# Substitutions in a minibinder against arginine–tRNA ligase

The starting design is a 74-residue minibinder that lays two helices against a Bacteroidota arginine–tRNA ligase sequence. All structures and outcomes here are computed, and none is measured in the lab.

Target: MVGLGALKFYLLRVEPKKKMIFDPKESIDLHGFTATFIQYAHVRICSILRKNEVAYGNYTLGTPLAPLEKTLLLKVEQYPSILEQAAKEFNPSLICTYTFQLAQLFNSFFDKHNITHAESEEKKQLRLMLIKMIGHVIRNAMAQLGIEVPQKM

Starting design: LSFYERNAFAFLARYLDSLDDEEDAKLIYNAGRSLAFAYDEDSDEDSEEVKAMLKTLDSFYAEWKKKKKKRKAQ

Folding the sequences together gives this model.
Amino acid sequence: MVGLGALKFYLLRVEPKKKMIFDPKESIDLHGFTATFIQYAHVRICSILRKNEVAYGNYTLGTPLAPLEKTLLLKVEQYPSILEQAAKEFNPSLICTYTFQLAQLFNSFFDKHNITHAESEEKKQLRLMLIKMIGHVIRNAMAQLGIEVPQKM
Amino acid sequence: LSFYERNAFAFLARYLDSLDDEEDAKLIYNAGRSLAFAYDEDSDEDSEEVKAMLKTLDSFYAEWKKKKKKRKAQ
């Protein structure tokens, strides 16, 4: 039941000098601070993007950003700094924490915003772009940890 | 880079150029730069293509800032 990615994440998520006690069931918890939680979020993103094609047409741009859209953009903006800090401190747990928080934000965003039935084509496309950005950042961040993220589970 | 990924930068640049609010424009810009950073060198897509897309985004933001300063001066 415990996969290599779940084990890697479980070991990496603690700061290098802290003592840890391994719990195999915790390592795969879909609701916990785990690689499985993050991988599942990535699978959900991939599913949405497969079902929602980009529409090319005339639609008005420039609608102000909603609060959750701003929160997502801010989180994405942080990624280069997180990697720099993790490298400087030799502390990959910073990448684990960041990626988990990003996955949590995606889950909140998806639960609160109807991407398929957005109020406009502009907002639908913006939201699809936001989750695309999140999915790409998740995949890159997990790759830094040596953990594969699937497109399907 | 896939077709969708290449068009992501074009979409972000268009969205940025259309925004009036400075906070929103900066958020789109900075997220776009972070997205470019997340395009890993391990992919078949070349870093040169990503650099070209970044130049486009940077150019749009620079022009946006010029337009905003002119509006403030009026």

Binder residues discussed here are numbered below 50, and target residues above 50. On helix 1, Phe11 and Tyr15 cover a largely hydrophobic target patch around Leu61, Leu126 and Met129. Helix 2 runs from Asp24, beside the target's Leu65 and Lys70, past Leu73, Val76 and Pro80 to His136 and Asn140. Each step alters the parent, meaning the best design so far, and is compared with it.

## Step 1: Glu5→Arg, Arg14→Glu, Asp24→Glu

Predicted affinity decreases sharply. Arg5 gives up the contact with the target's Lys132, and Glu14 rests on Tyr59 instead of Leu61. Glu24 keeps both the Lys70 salt bridge and the hydrogen bond to the Leu65 backbone. The trouble may therefore lie in helix 1, where Tyr15 also loses its bond to Glu122.

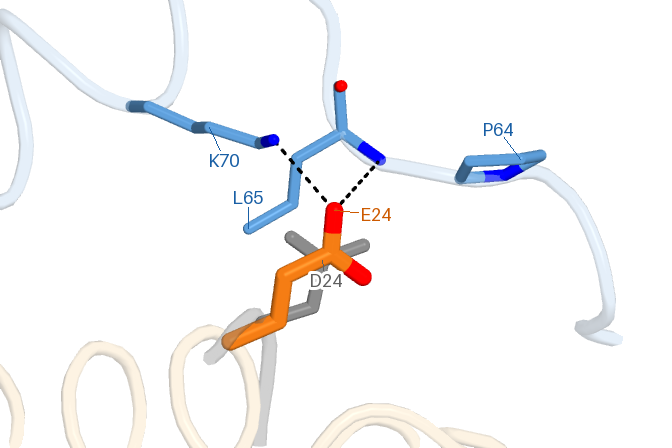
Asp24→Glu near Leu65 and Lys70, with the old side chain gray, the new one orange and target residues blue. Throughout, dashed lines are the polar contacts of just the one model drawn; the text counts only contacts that most of the models share.

## Step 2: Phe11→Tyr, Leu35→Ile, Phe37→Ile

The result is a large decrease in predicted affinity, with no reliable binding mode. In the parent, Phe11 lies against the target's Leu126 and Met129, Leu35 against Met133, and Phe37 over Tyr79, Pro80 and Leu83. An added hydroxyl or the β-branched isoleucines could upset these hydrophobic fits.

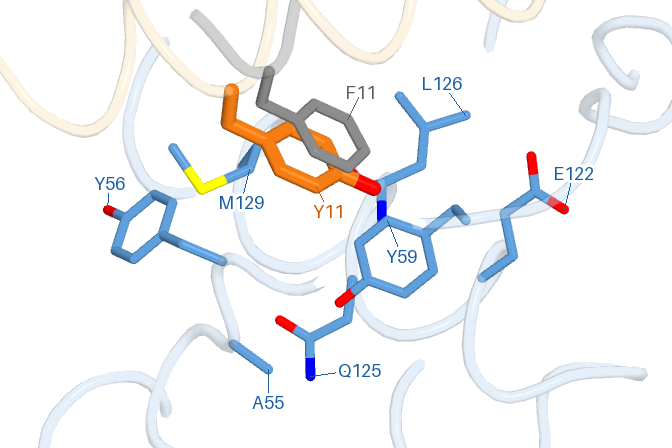
Phe11→Tyr among the target's Tyr59, Leu126 and Met129.

## Step 3: Ala8→Phe, Leu27→Ala, Ser34→Trp

Predicted affinity decreases steeply, and the docking becomes uncertain. Ala8 sits against the target's Met129 and Ser34 against Val76 and Pro80, where large rings may not fit. Alanine at 27 also removes most of a side chain that reached Leu65, Leu73 and Leu74.

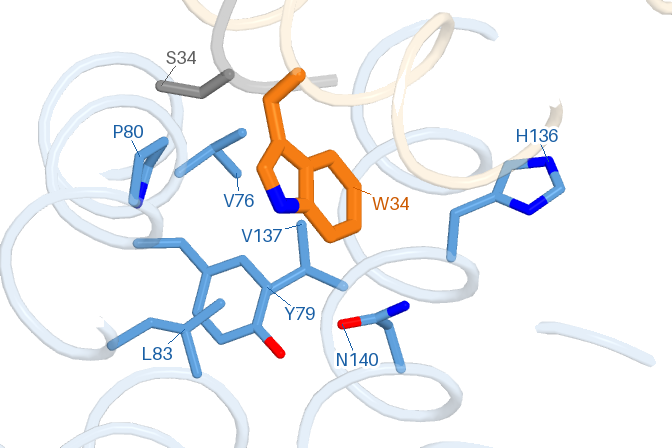
Ser34→Trp near the target's Val76, Tyr79 and Pro80.

## Step 4: Glu5→Ser, Tyr15→Phe, Ser18→Met

This set brings a large decrease in predicted affinity and no dependable pose. Phe15 lacks the hydroxyl available for bonding to the target's Thr63 backbone and Glu122, a plausible cost. Shortening Glu5 beside Lys132 or enlarging Ser18 beside Leu61 may contribute.

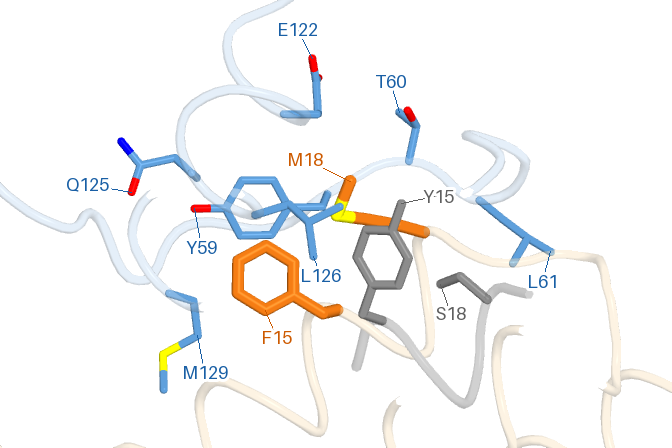
Tyr15→Phe and Ser18→Met near the target's Leu61, Glu122 and Leu126.

## Step 5: Glu5→Ala, Glu23→Asp, Tyr39→Asn

Predicted affinity decreases greatly. Tyr39 lay against the target's His136, whereas Asn39 only grazes Asn140. Ala5 leaves Lys132, Asp23 loses a marginal contact with Lys70, and Tyr15 lets go of Glu122. The shorter side chains seem to leave the interface thinner.

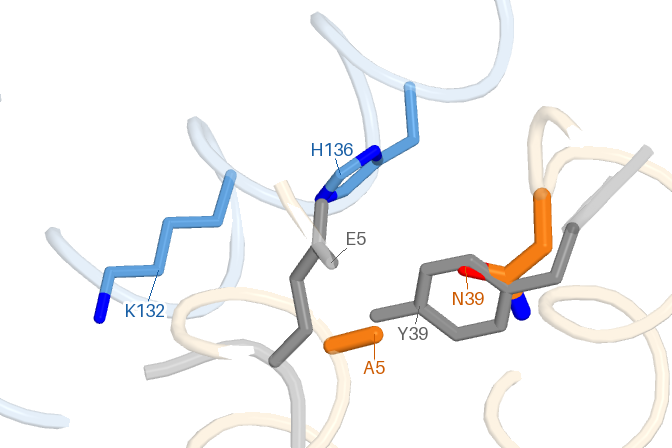
Tyr39→Asn and Glu5→Ala with the target's Lys132 and His136.

## Step 6: Leu19→Tyr, Ser34→Val, Leu35→Thr

A steep decrease in predicted affinity follows, with the binder's placement unresolved. Valine may crowd the target's Val76 and Pro80, while threonine offers Met133 less hydrophobic surface than leucine did. Both are also poorer helix formers than leucine. Tyr19 replaces a loop residue that rested on the target's Gly62.

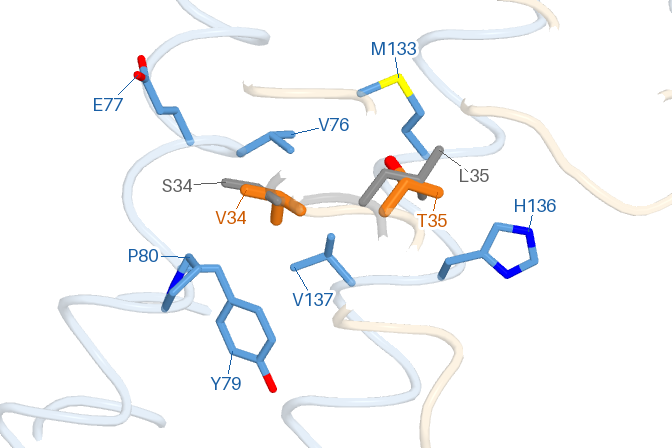
Ser34→Val and Leu35→Thr near the target's Val76, Pro80 and Met133.

## Step 7: Glu5→Gln, Leu19→Gln, Ser34→Glu

Predicted affinity decreases heavily, and no trustworthy complex emerges. Glu34 would put a longer, acidic side chain close to the target's Glu77, inviting both crowding and repulsion. The glutamines remove a charge near Lys132 and a hydrophobic side chain near Gly62.

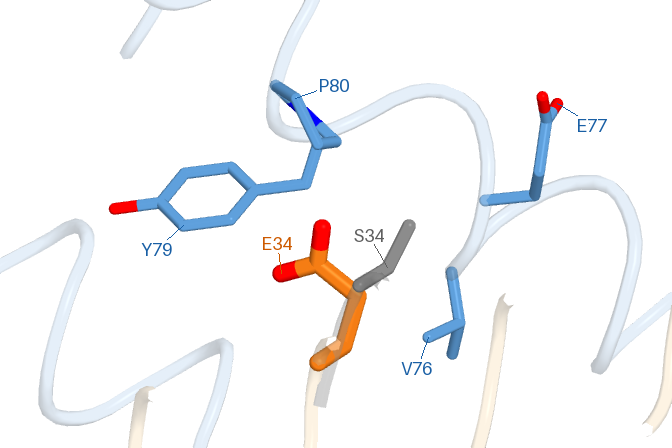
Ser34→Glu beside the target's Val76, Glu77 and Pro80.

## Step 8: Asp24→Trp, Ser34→His, Asp40→Asn

Here the decrease in predicted affinity is large, and the pose is unreliable. Trp24 cannot form the salt bridge to the target's Lys70, while Asp40 had only brushed Asn140. Every enlargement of Ser34 has accompanied a lost pose, suggesting a tight space, though none is tested alone.

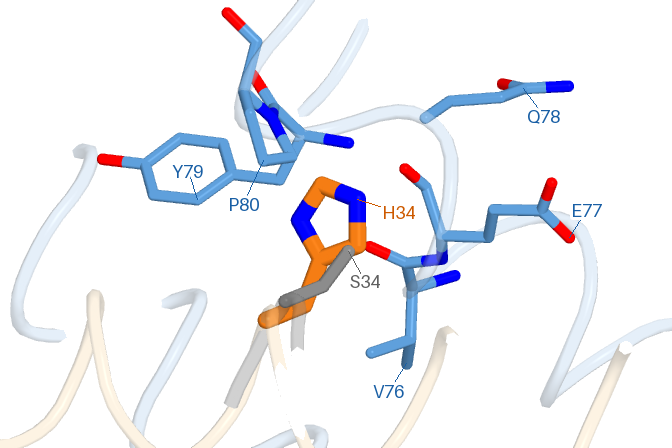
Ser34→His, with the variant laid onto the parent's pose, near the target's Val76, Glu77 and Pro80.

## Step 9: Ser18→His, Phe37→Val, Ala38→Gln

Predicted affinity decreases sharply, leaving no clear binding mode. Ala38 nestles among the target's Tyr79, Val137 and Asn140, probably with little room for glutamine. Val37 removes the ring over Pro80 and Leu83, and His18 adds bulk beside Leu61.

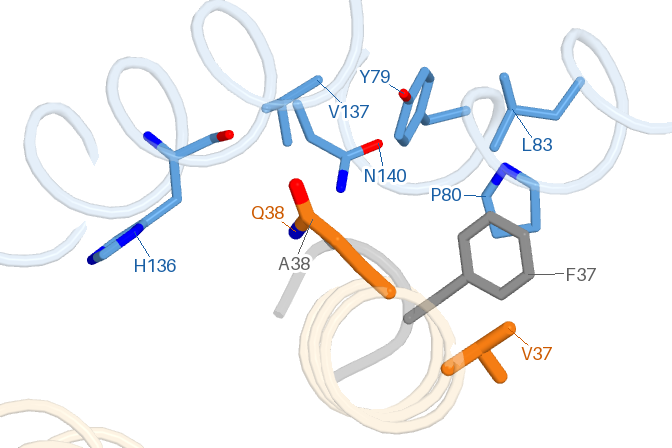
Ala38→Gln and Phe37→Val near the target's Tyr79, Pro80 and Asn140.

## Step 10: Leu27→Ile, Ser34→Ala, Glu41→Leu

Predicted affinity increases, and this design becomes the parent. Ile27 keeps leucine's contacts with the target's Leu65, Lys70, Leu73 and Leu74. Ala34 gives up serine's hydrogen bonds to the target backbone but still fits against Val76, Glu77 and Pro80, so small size apparently matters more than the hydroxyl. Leu41 reaches Asn140, where glutamate had no lasting contact. Any of these could supply the gain.

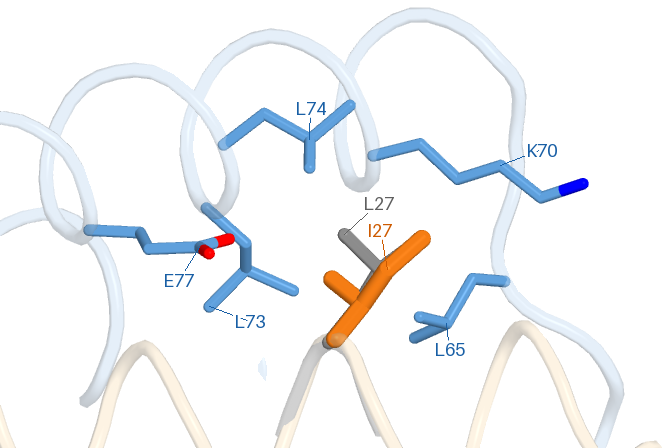
Leu27→Ile among the target's Leu65, Lys70, Leu73 and Leu74.

## Step 11: Tyr4→Asp, Asn7→Arg, Ala8→Val

Predicted affinity increases again, and all three substitutions are carried forward. Asp4 trades contact with the target's Val54 for a salt bridge to Lys132, and Val8 reaches Lys132 as well as Met129. Glu23 also pairs with Lys70. These gains may outweigh the positive Arg7 sitting near Lys132 and the loss of Tyr15's bond to Glu122.

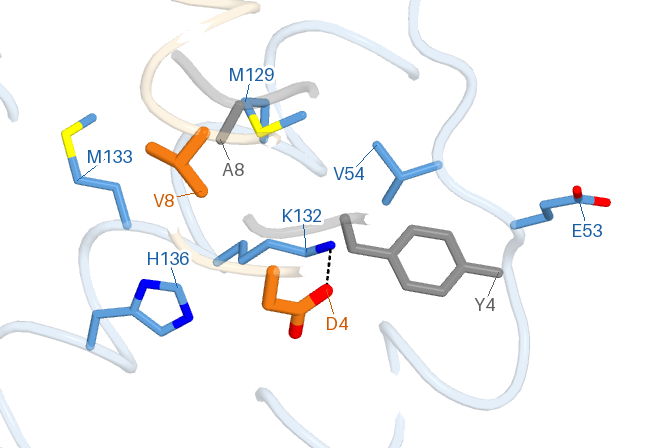
Tyr4→Asp and Ala8→Val near the target's Val54, Met129 and Lys132.

## Step 12: Asp24→Ser, Phe37→Trp, Asp42→Glu

The parent stays, as predicted affinity decreases steeply. Ser24 still bonds to the target's Leu65 backbone but loses the Lys70 salt bridge. Trp37 keeps Pro80 but not Tyr79 or Leu83. Glu42 forfeits aspartate's salt bridge to Arg139 and hydrogen bond to Asn140. Helix 2 thus appears loosened at both ends.

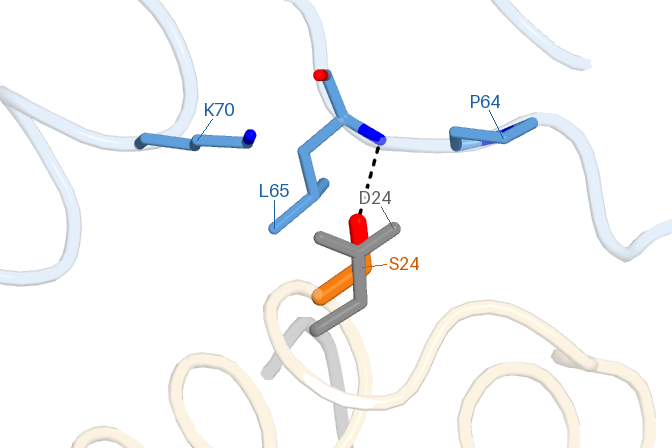
Asp24→Ser beside the target's Pro64, Leu65 and Lys70.

## Step 13: Val8→Trp, Phe11→Met, Tyr15→Val

The outcome is a large decrease in predicted affinity. Val15 only skims the target's Leu61, losing tyrosine's contacts with Leu65 and Leu126 and its bond to the Thr63 backbone. Trp8 and Met11 keep Met129 and gain Tyr56, but leave Lys132 and Leu126 respectively. Uncovering Leu126 is a likely part of the cost.

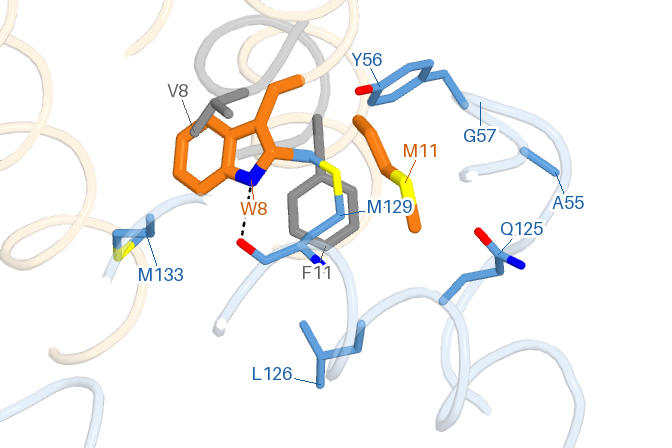
Phe11→Met and Val8→Trp near the target's Tyr56, Leu126 and Met129.

## Step 14: Phe11→Met, Ser18→Asp, Tyr39→His

Predicted affinity decreases, though less severely. Met11 again misses the target's Leu126, Asp18 loses serine's bond to the Gly62 backbone, and Asp4 no longer pairs with Lys132. His39 preserves tyrosine's packing and hydrogen bond with His136, which points toward helix 1 as the cause.

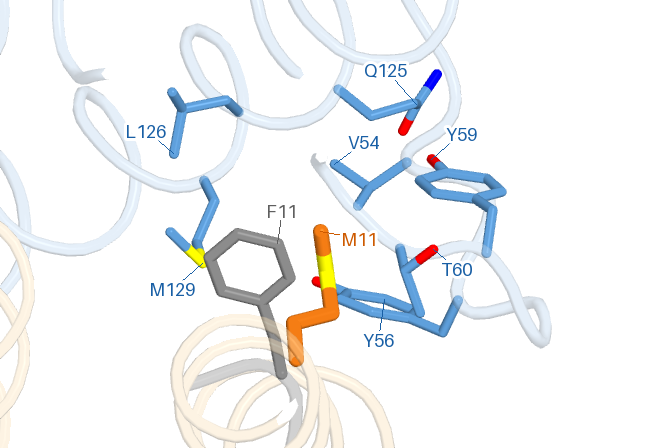
Phe11→Met near the target's Tyr56, Gln125, Leu126 and Met129.

## Step 15: Arg7→Lys, Phe11→Trp, Arg14→Lys

Predicted affinity is essentially unchanged, so the parent is retained. Trp11 keeps the ring contacts with the target's Thr60, Leu126 and Met129 and adds a hydrogen bond to Thr60. Lys7 rests on Tyr56, while Lys14 loses arginine's bond to Asn58. Tryptophan seems tolerated here, although gains and losses may cancel.

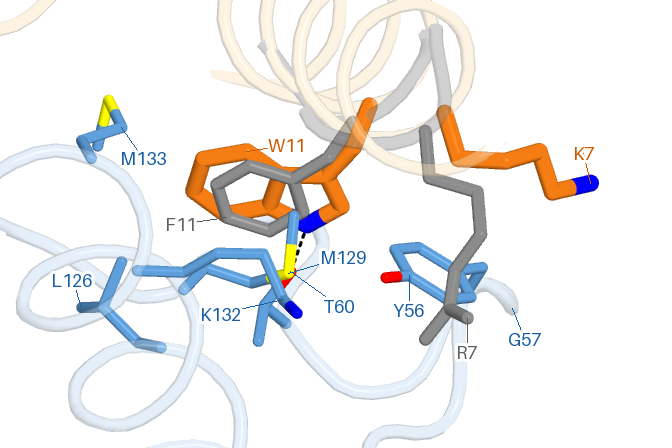
Phe11→Trp and Arg7→Lys near the target's Tyr56, Thr60, Leu126 and Met129.

## Step 16: Glu5→Arg, Ser18→Gly, Phe37→Tyr

Predicted affinity increases, making this the new parent. The local contacts do not explain why: Arg5 turns a salt bridge with the target's Arg139 into a like-charge approach, Gly18 loses the bond to Gly62, and Tyr37 keeps Pro80 and Leu83 but not Tyr79. Helix 1 may settle better, since Phe11 gains Gln125, Arg14 gains Leu61 and Tyr15 gains Gly62. Arg5 also appeared in step 1, so it does not dictate the outcome by itself.

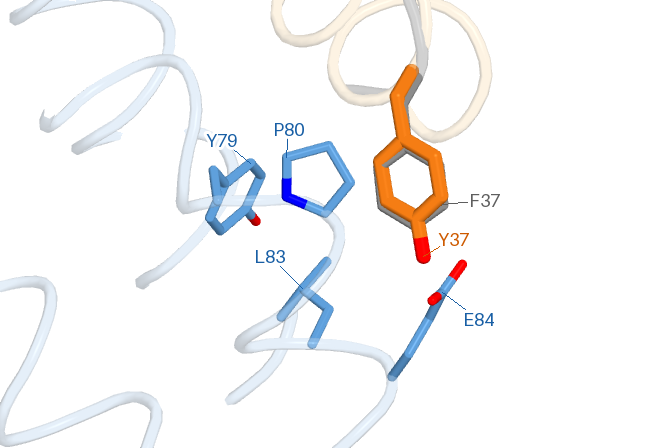
Phe37→Tyr beside the target's Tyr79, Pro80 and Leu83.

## Step 17: Asp24→Asn, Leu35→Phe, Leu41→Asn

These substitutions decrease predicted affinity and are dropped. Neutral Asn24 loses both the salt bridge to the target's Lys70 and the bond to the Leu65 backbone. Phe35 keeps Met133 but exchanges Val76 for His136, and Asn41 makes no lasting contact. Ala38 and Asp42 both lose their bonds to Asn140, suggesting that helix 2 shifts.

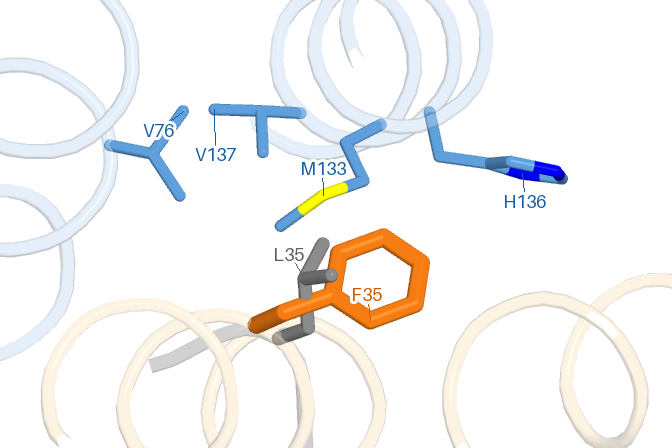
Leu35→Phe among the target's Val76, Met133, His136 and Val137.

## What this target wants

The best design comes from step 16 and combines the substitutions of steps 10, 11 and 16. Its predicted affinity is far above that of the start, and its interface is confidently modelled.

Final design: LSFDRRRVFAFLARYLDGLDDEEDAKIIYNAGRALAYAYDLDSDEDSEEVKAMLKTLDSFYAEWKKKKKKRKAQ

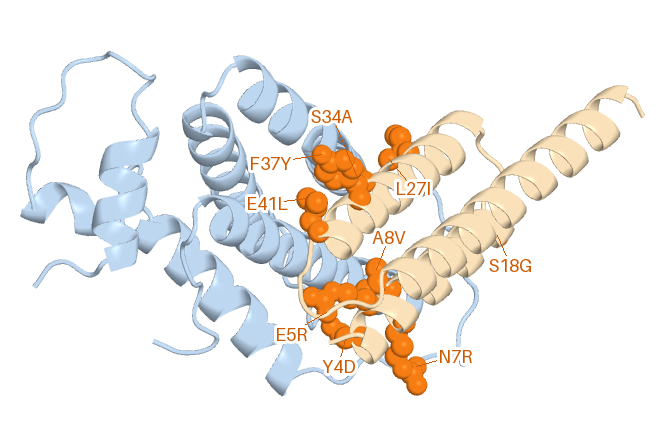
The final complex, with the target pale blue, the binder pale orange and side chains that differ from the start as orange spheres.

Because the substitutions come in groups, individual preferences remain inferences. On binder helix 1, the predictions favor aspartate at 4 facing the target's Lys132 and a compact hydrophobe at 8 on Met129. Position 11 suits phenylalanine or tryptophan covering Leu126, and 15 suits tyrosine bonded to the Thr63 backbone. Position 18 does best as glycine or serine.

On helix 2, they favor aspartate at 24 for the target's Lys70 and Leu65 backbone, isoleucine or leucine at 27 against Leu73, and leucine at 35 on Met133. Alanine suits the close approaches at 34 and 38. Position 37 wants phenylalanine or tyrosine over Pro80 and Leu83, and 39 a ring against His136. Just beyond the helix, Asp42 bonds to Asn140.

The predictions argue against large rings at 8, added bulk at 18, 34 or 38, removing the charge at 24, and replacing the rings at 11, 15 or 37 with aliphatic side chains.